Scientist: The target is a TIGR04076 family protein from Bacillota.

Target sequence: MEQKIKLIVEASGCPSYNIGDEIIFDGPLLDKENSGNICMMALGAVFPFVYAARKGVVTEQPLQCPDCAEKVIFRIKTV

Starting binder: NNLKRNARLLRIFVATIAYQASQYLSKKDAKELLRLARQAIEAMGGNGGEVDEKRAEALFDKIAEYLPPDMKRVFLFIINDFVYN

This is the structural model for those sequences.
Amino acid sequence: MEQKIKLIVEASGCPSYNIGDEIIFDGPLLDKENSGNICMMALGAVFPFVYAARKGVVTEQPLQCPDCAEKVIFRIKTV
Amino acid sequence: NNLKRNARLLRIFVATIAYQASQYLSKKDAKELLRLARQAIEAMGGNGGEVDEKRAEALFDKIAEYLPPDMKRVFLFIINDFVYN
């Protein structure tokens, strides 16, 4: 059964994100039409957790963007 | 077997998971986790050397001990998926 994975912006010091923004992955692909912005640094920092979530192994720990100047936190969920 | 084939991807996975987990550890434990992660990346060819599968796997076991429980599940799942499948 295919699972969609959602990242929800929980906190942001970066102007590219608003709290509540969603980034959706449909299988291996970003759902561009239903996703807000995601920067390359954030994408690179979360993809192992998105990969595991697609396989049913989901972390409840918030995930952070590695750019220390821009405090961006995501919550990962299955849809 | 598959560790050597997937070493480049595993280096990224290990670095990324160690980073995320370190945000929830004491400063002492975070420093040690990141040190172990760097050693595992080196064992997987991250310094240009050959992949040392035995050393990498031992380091994975040590890394897992520092991870919050649900991140540990993610880490071990990924290791199993890319090394043993």

Colleague: Every structure and every effect on binding discussed here is a computed prediction, not a measurement.

Scientist: If F82->L were the only change to the starting binder, would binding remain the same?

Colleague: Yes, it is predicted to stay about the same. The substitution trades an aromatic ring in the binder's helix 4 for a smaller hydrophobic side chain. Neither version can be placed reliably on the target, so there are no contacts to compare. The start remains the best design so far.

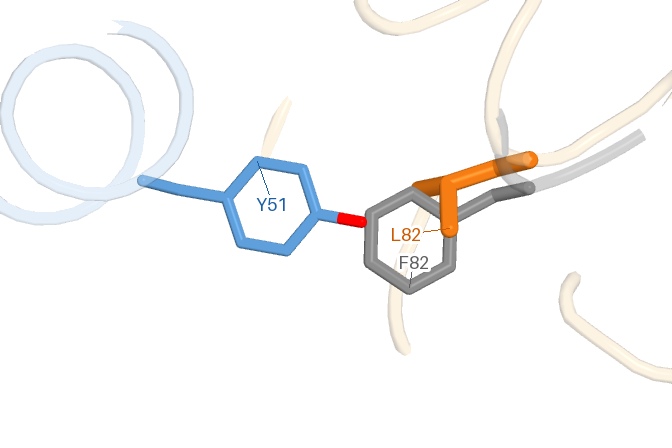
Binder substitution F82->L near target Y51, with the old side chain gray, the new one orange and the target's residues blue. Dashes in these pictures mark polar contacts in a single prediction; the discussion ignores those that don't recur across predictions.

Scientist: Is the design with I12->V and Q23->S an improvement or a regression?

Colleague: Neither; its predicted binding is on par with the start. Both substitutions shorten side chains in helix 1, but how the binder sits on the target is still uncertain. Neither is kept.

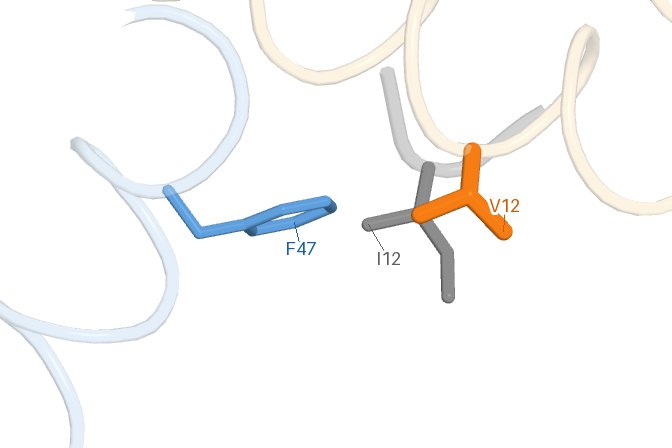
Binder substitution I12->V, shown with target F47.

Scientist: Is V74->I favourable or unfavourable for binding?

Colleague: Unfavourable, by the prediction. Isoleucine adds a carbon to this branched side chain in helix 4. Without a dependable arrangement for either complex, contacts cannot explain the drop. The binder keeps V74.

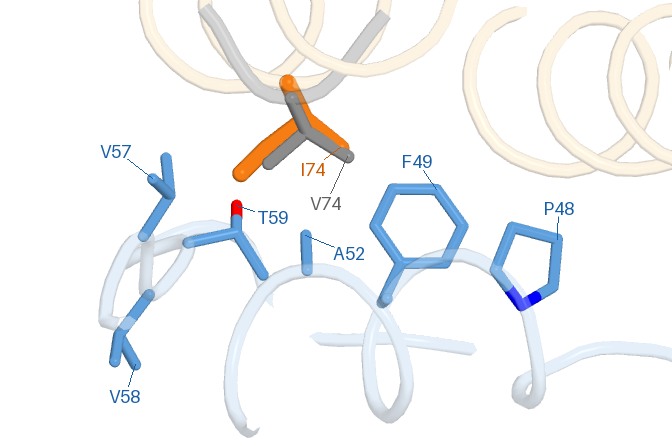
Binder substitution V74->I among target F49, A52, V57 and T59.

Scientist: Before I put I12->S on the order sheet, does it hurt binding?

Colleague: No, it is predicted to help. The binder now takes a well-defined position, with its S12 in helix 1 just grazing target F47. Serine contributes little contact itself, so the likely benefit is the removal of bulk beside that ring. Valine, tried alongside Q23->S, may still be too large or too hydrophobic. This becomes the best design so far.

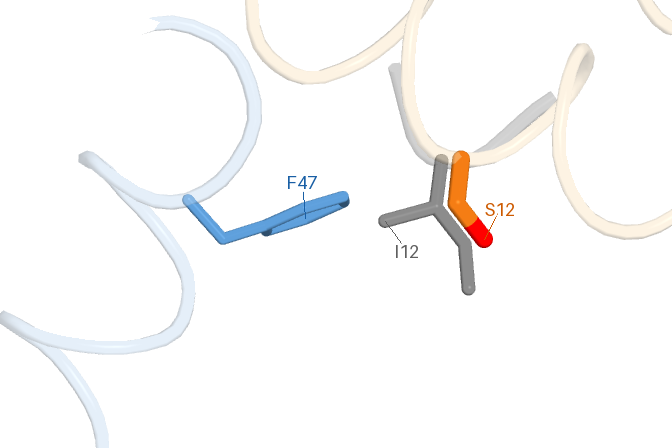
Binder substitution I12->S beside target F47.

Scientist: If D81->A were added, would the binder lose grip on the target?

Colleague: No, its modelled grip stays about the same. Binder D81, in helix 4, hydrogen-bonds to target Y51, while alanine makes no lasting contact. That suggests the bond is worth little overall, perhaps because water can satisfy the same groups. D81 stays.

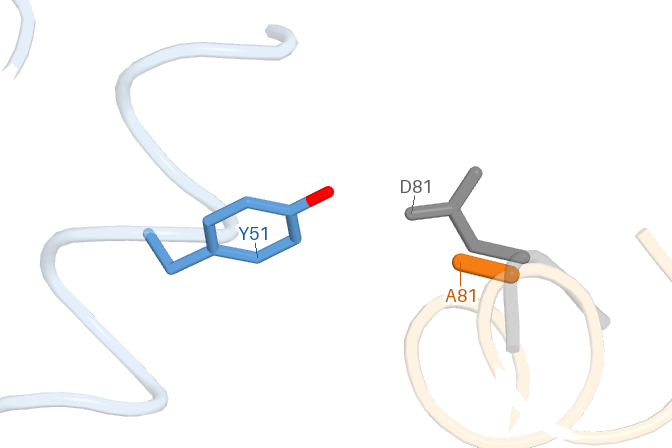
Binder substitution D81->A near target Y51.

Scientist: With F77->Y as the only difference from the best design so far, would binding be unchanged?

Colleague: Yes, roughly unchanged in the prediction. Binder F77, in helix 4, rests against target Y51, A52, K55 and V57. Tyrosine, with its added hydroxyl, retains only K55 and V57, so this patch seems tolerant of an altered fit. The substitution is not kept.

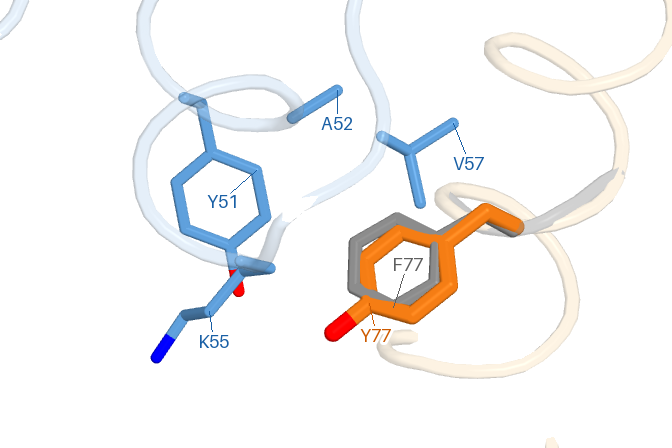
Binder substitution F77->Y with target Y51, A52, K55 and V57.

Scientist: In terms of binding, is F13->M an improvement or a regression?

Colleague: A predicted improvement. At this helix 1 position, both side chains lie against target F47 and P48. Nearby, target F47 gains contact with binder L9 and loses it with binder T16. Flexible methionine may follow the surface of the target's aromatic ring and proline better than rigid phenylalanine does. M13 is carried forward with S12.

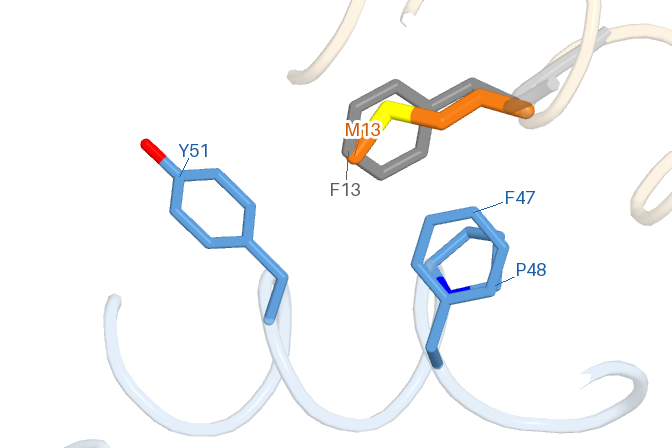
Binder substitution F13->M with target F47, P48 and Y51.

Scientist: Would you call M71->W favourable or unfavourable?

Colleague: Unfavourable for computed binding. Binder M71, in helix 4, sits against target F49 and Q61. Tryptophan keeps those, reaches target L63 and hydrogen-bonds to target T59, while binder V74 and I78 pick up target T59 and A52. But in helix 1, binder L9, Q20 and Q23 lose their packing against target F47, L63 and Q64, respectively. The large ring may improve one helix's contact at the other's expense. M71 stays.

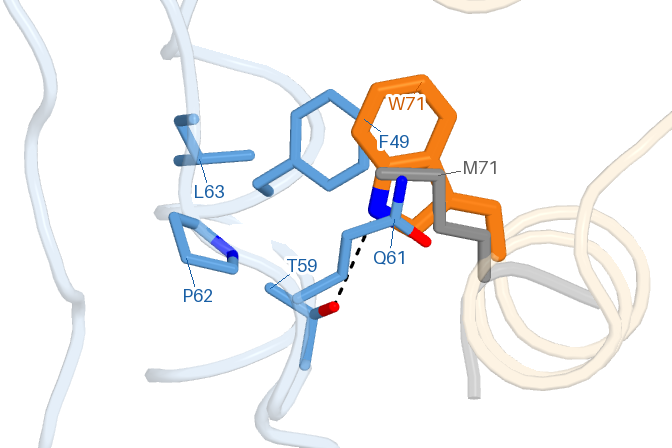
Binder substitution M71->W among target F49, T59, Q61 and L63.

Scientist: Before I order Y19->W, tell me: does binding suffer?

Colleague: No, it is expected to improve. Binder Y19, in helix 1, touches target P66, and tryptophan spans both Q64 and P66. Its broader ring plausibly covers more of the proline and the glutamine side chain. That apparently outweighs binder L9 losing its packing on target F47, and binder D70 losing hydrogen bonds to target T59 and the Q61 backbone. W19 joins the best design so far.

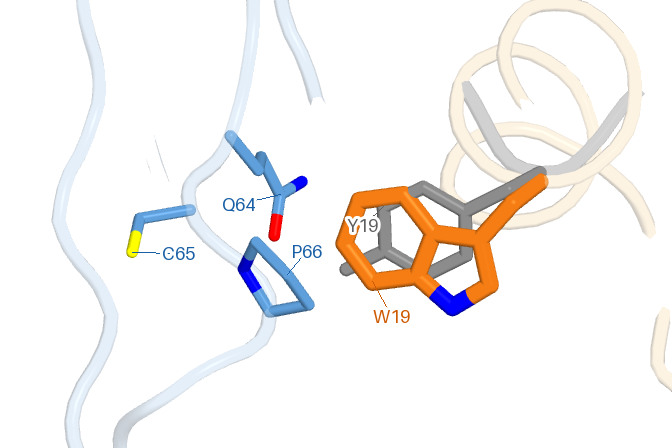
Binder substitution Y19->W beside target Q64, C65 and P66.

Scientist: If a design with L9->G and P68->H were made, would it lose grip?

Colleague: Yes, its predicted grip loosens. Binder L9 only brushes target F47 at this stage, and glycine has no stable contact. In a binder loop, histidine meets target Q61 just as P68 does. Some contacts form elsewhere, but binder V74 loses target A52 and binder F77 loses target Y51. Glycine could destabilize helix 1, or losing proline could slacken the loop; the effects cannot be separated. Both substitutions are dropped.

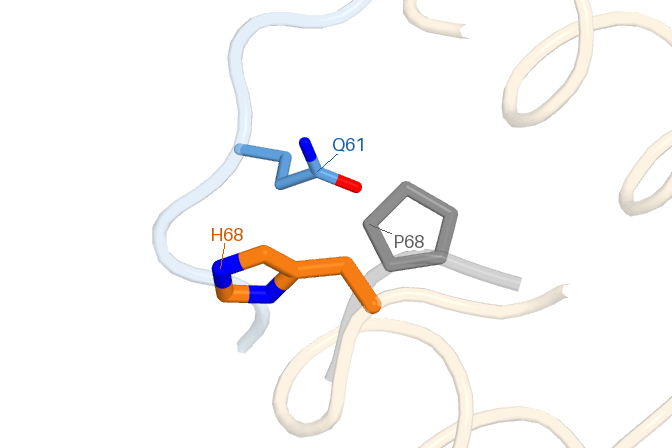
Binder substitution P68->H next to target Q61.

Scientist: If F77->L were the only difference, would binding remain the same?

Colleague: Yes, the prediction is about the same. Leucine keeps the phenylalanine's contacts with target A52, K55 and V57 but gives up Y51, which binder I78 now touches. A smaller hydrophobic side chain thus appears sufficient here. With no clear gain, F77 stays.

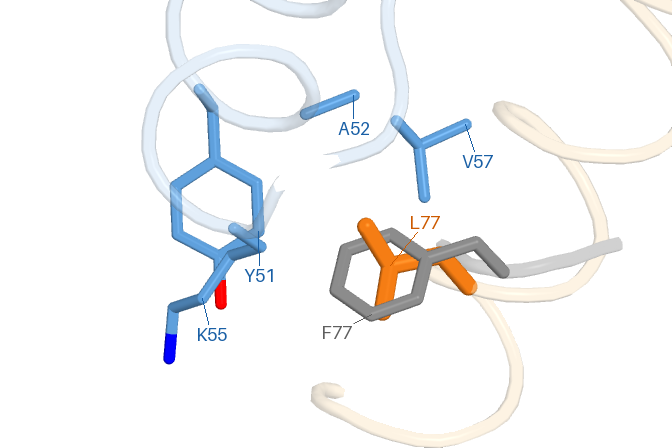
Binder substitution F77->L with target Y51, A52, K55 and V57.

Scientist: Taken together, are Y24->L and D81->E an improvement or a regression?

Colleague: An improvement in modelled binding. Binder Y24, in helix 1, touches target Q61 and hydrogen-bonds to target Q64 and the P62 backbone. Leucine gives up those bonds and nestles against Q61 and P62. Binder E81 preserves the hydrogen bond to target Y51. Meanwhile, binder D70 gains hydrogen bonds to target T59 and to the side chain and backbone of Q61, though binder M13 and I78 lose target Y51 and P48, respectively. The smaller leucine may let the target loop settle against D70, but neither substitution is tested alone, so neither gets sole credit. Both are carried forward.

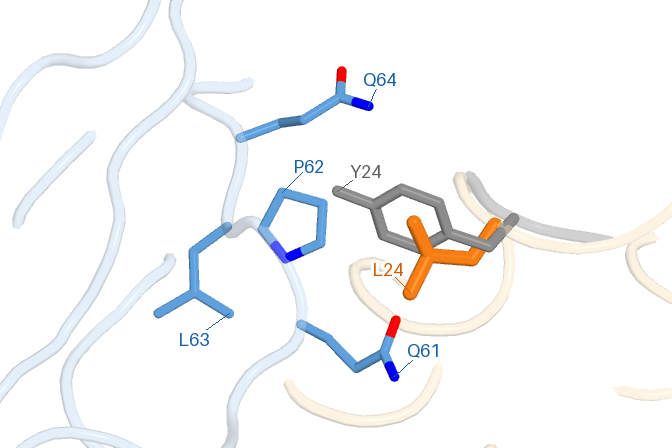
Binder substitution Y24->L alongside target Q61, P62, L63 and Q64.

Scientist: On this background, is F77->Y favourable or unfavourable?

Colleague: Neither; it looks neutral in the prediction. Tyrosine again holds target K55 and V57 while losing Y51 and A52, and binder I78 shifts from target Y51 to P48. The hydroxyl seems to offer no advantage, so F77 remains.

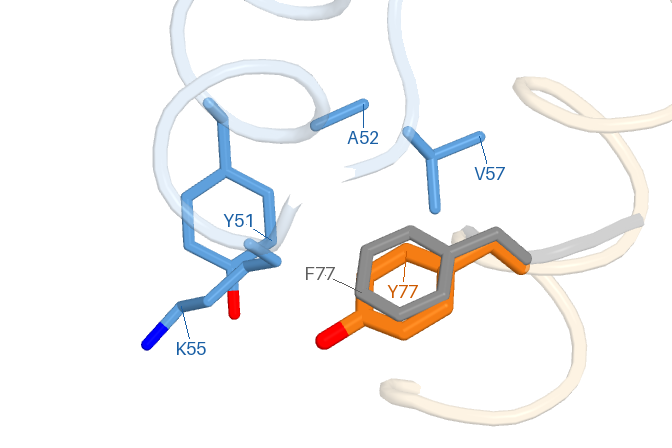
Binder substitution F77->Y among target Y51, A52, K55 and V57.

Scientist: And if F77->L goes on the order sheet instead, does it hurt binding?

Colleague: No, its computed effect is essentially neutral. Leucine again meets target A52, K55 and V57 without Y51. Binder I78 moves from target Y51 to P48, and binder V74 loses target V57. The interface appears to absorb these shifts, and the best design so far is unchanged.

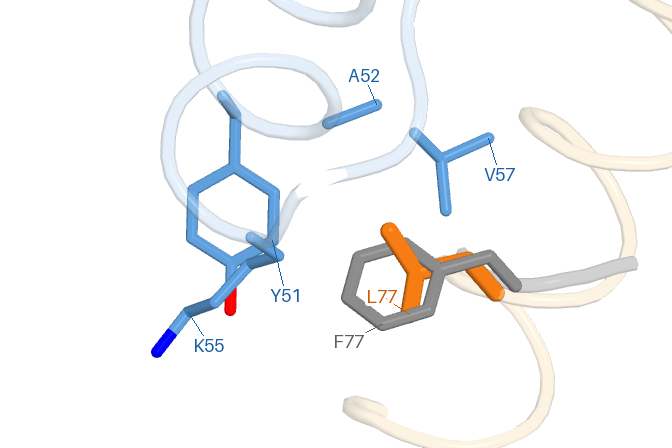
Binder substitution F77->L among target Y51, A52, K55 and V57.

Scientist: Would a design with S12->W lose grip on the target?

Colleague: Yes, its grip is expected to loosen. Where serine skims target F47, tryptophan presses against it, and binder L9 now does too. The added contacts do not explain the loss by themselves. Since serine also outranks isoleucine, I infer that this position suits a small, polar side chain better than a bulky hydrophobic one. S12 stays.

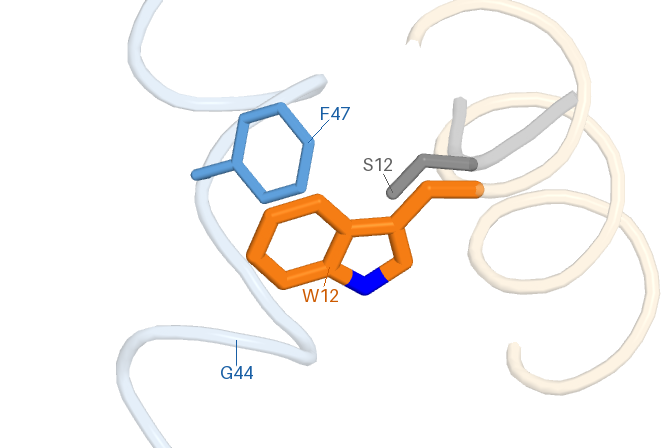
Binder substitution S12->W near target G44 and F47.

Scientist: If Q23->F and V74->R were the only differences, would binding remain the same?

Colleague: No, it is predicted to fall sharply. Beforehand, binder Q23 lies against target Q64, and binder V74 fits among target F49, A52 and V57. Afterwards, the binder has no reliable placement at all. A long, charged arginine in that hydrophobic patch is a plausible cause, especially as even isoleucine fares worse there in the starting binder. Phenylalanine at position 23 could also contribute. Neither is kept.

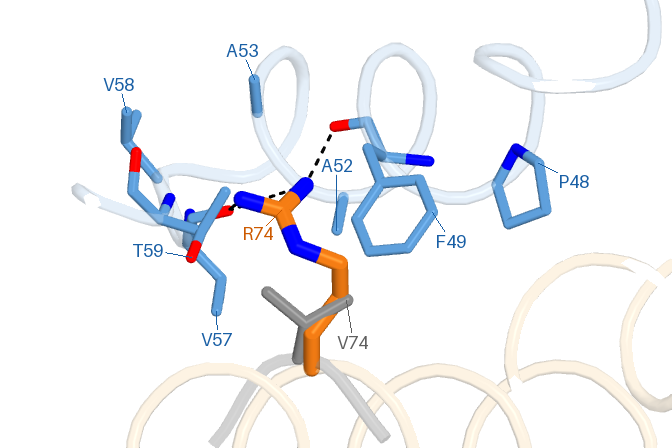
Binder substitution V74->R among target F49, A52, V57 and T59.

Scientist: Which design is best overall?

Colleague: The one carrying I12->S, F13->M, Y19->W, Y24->L and D81->E. Its predicted binding is far better than the start's, and its interface is modelled with confidence.

Its sequence: NNLKRNARLLRSMVATIAWQASQLLSKKDAKELLRLARQAIEAMGGNGGEVDEKRAEALFDKIAEYLPPDMKRVFLFIINEFVYN

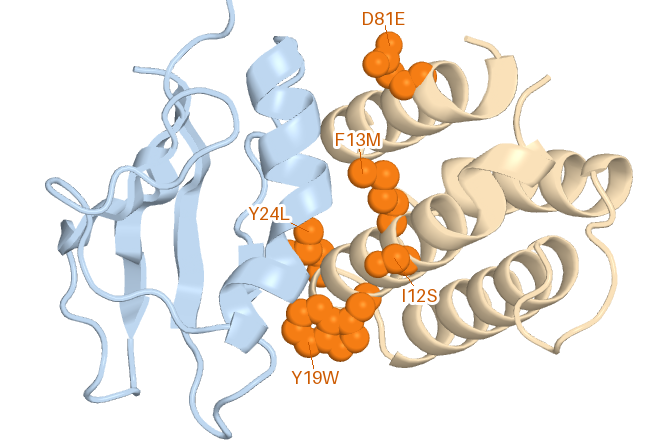
The whole final complex, with the target pale blue, the binder pale orange and the side chains that differ from the start as orange spheres.

Scientist: What does this target want from a binder?

Colleague: The predictions favour two helices covering the target's hydrophobic surface around F47, P48, F49 and A52, with polar contacts alongside. In binder helix 1, that means flexible M13 against target F47 and P48, supported by binder T16 and I17. A broad ring at binder W19 covers target Q64 and P66, while binder Q20 hydrogen-bonds to the target backbone at A45 and Q64. Binder L24, favoured together with E81, meets target Q61 and P62.

In helix 4, the acidic binder D70 hydrogen-bonds to the target loop from T59 to Q61. Binder M71 and compact V74 cover target F49, with V74 also reaching A52 and V57. Binder position 77 accepts phenylalanine, tyrosine or leucine about equally. Binder I78, E81 and F82 gather around target Y51, although the hydrogen bond from position 81 looks dispensable when that residue is aspartate.

The predictions argue against bulk at binder position 12, tryptophan at 71 and enlarging V74, as well as the pairs L9->G with P68->H and Q23->F with V74->R. They favour a size matched to each site: small at 12, flexible at 13 and large at 19.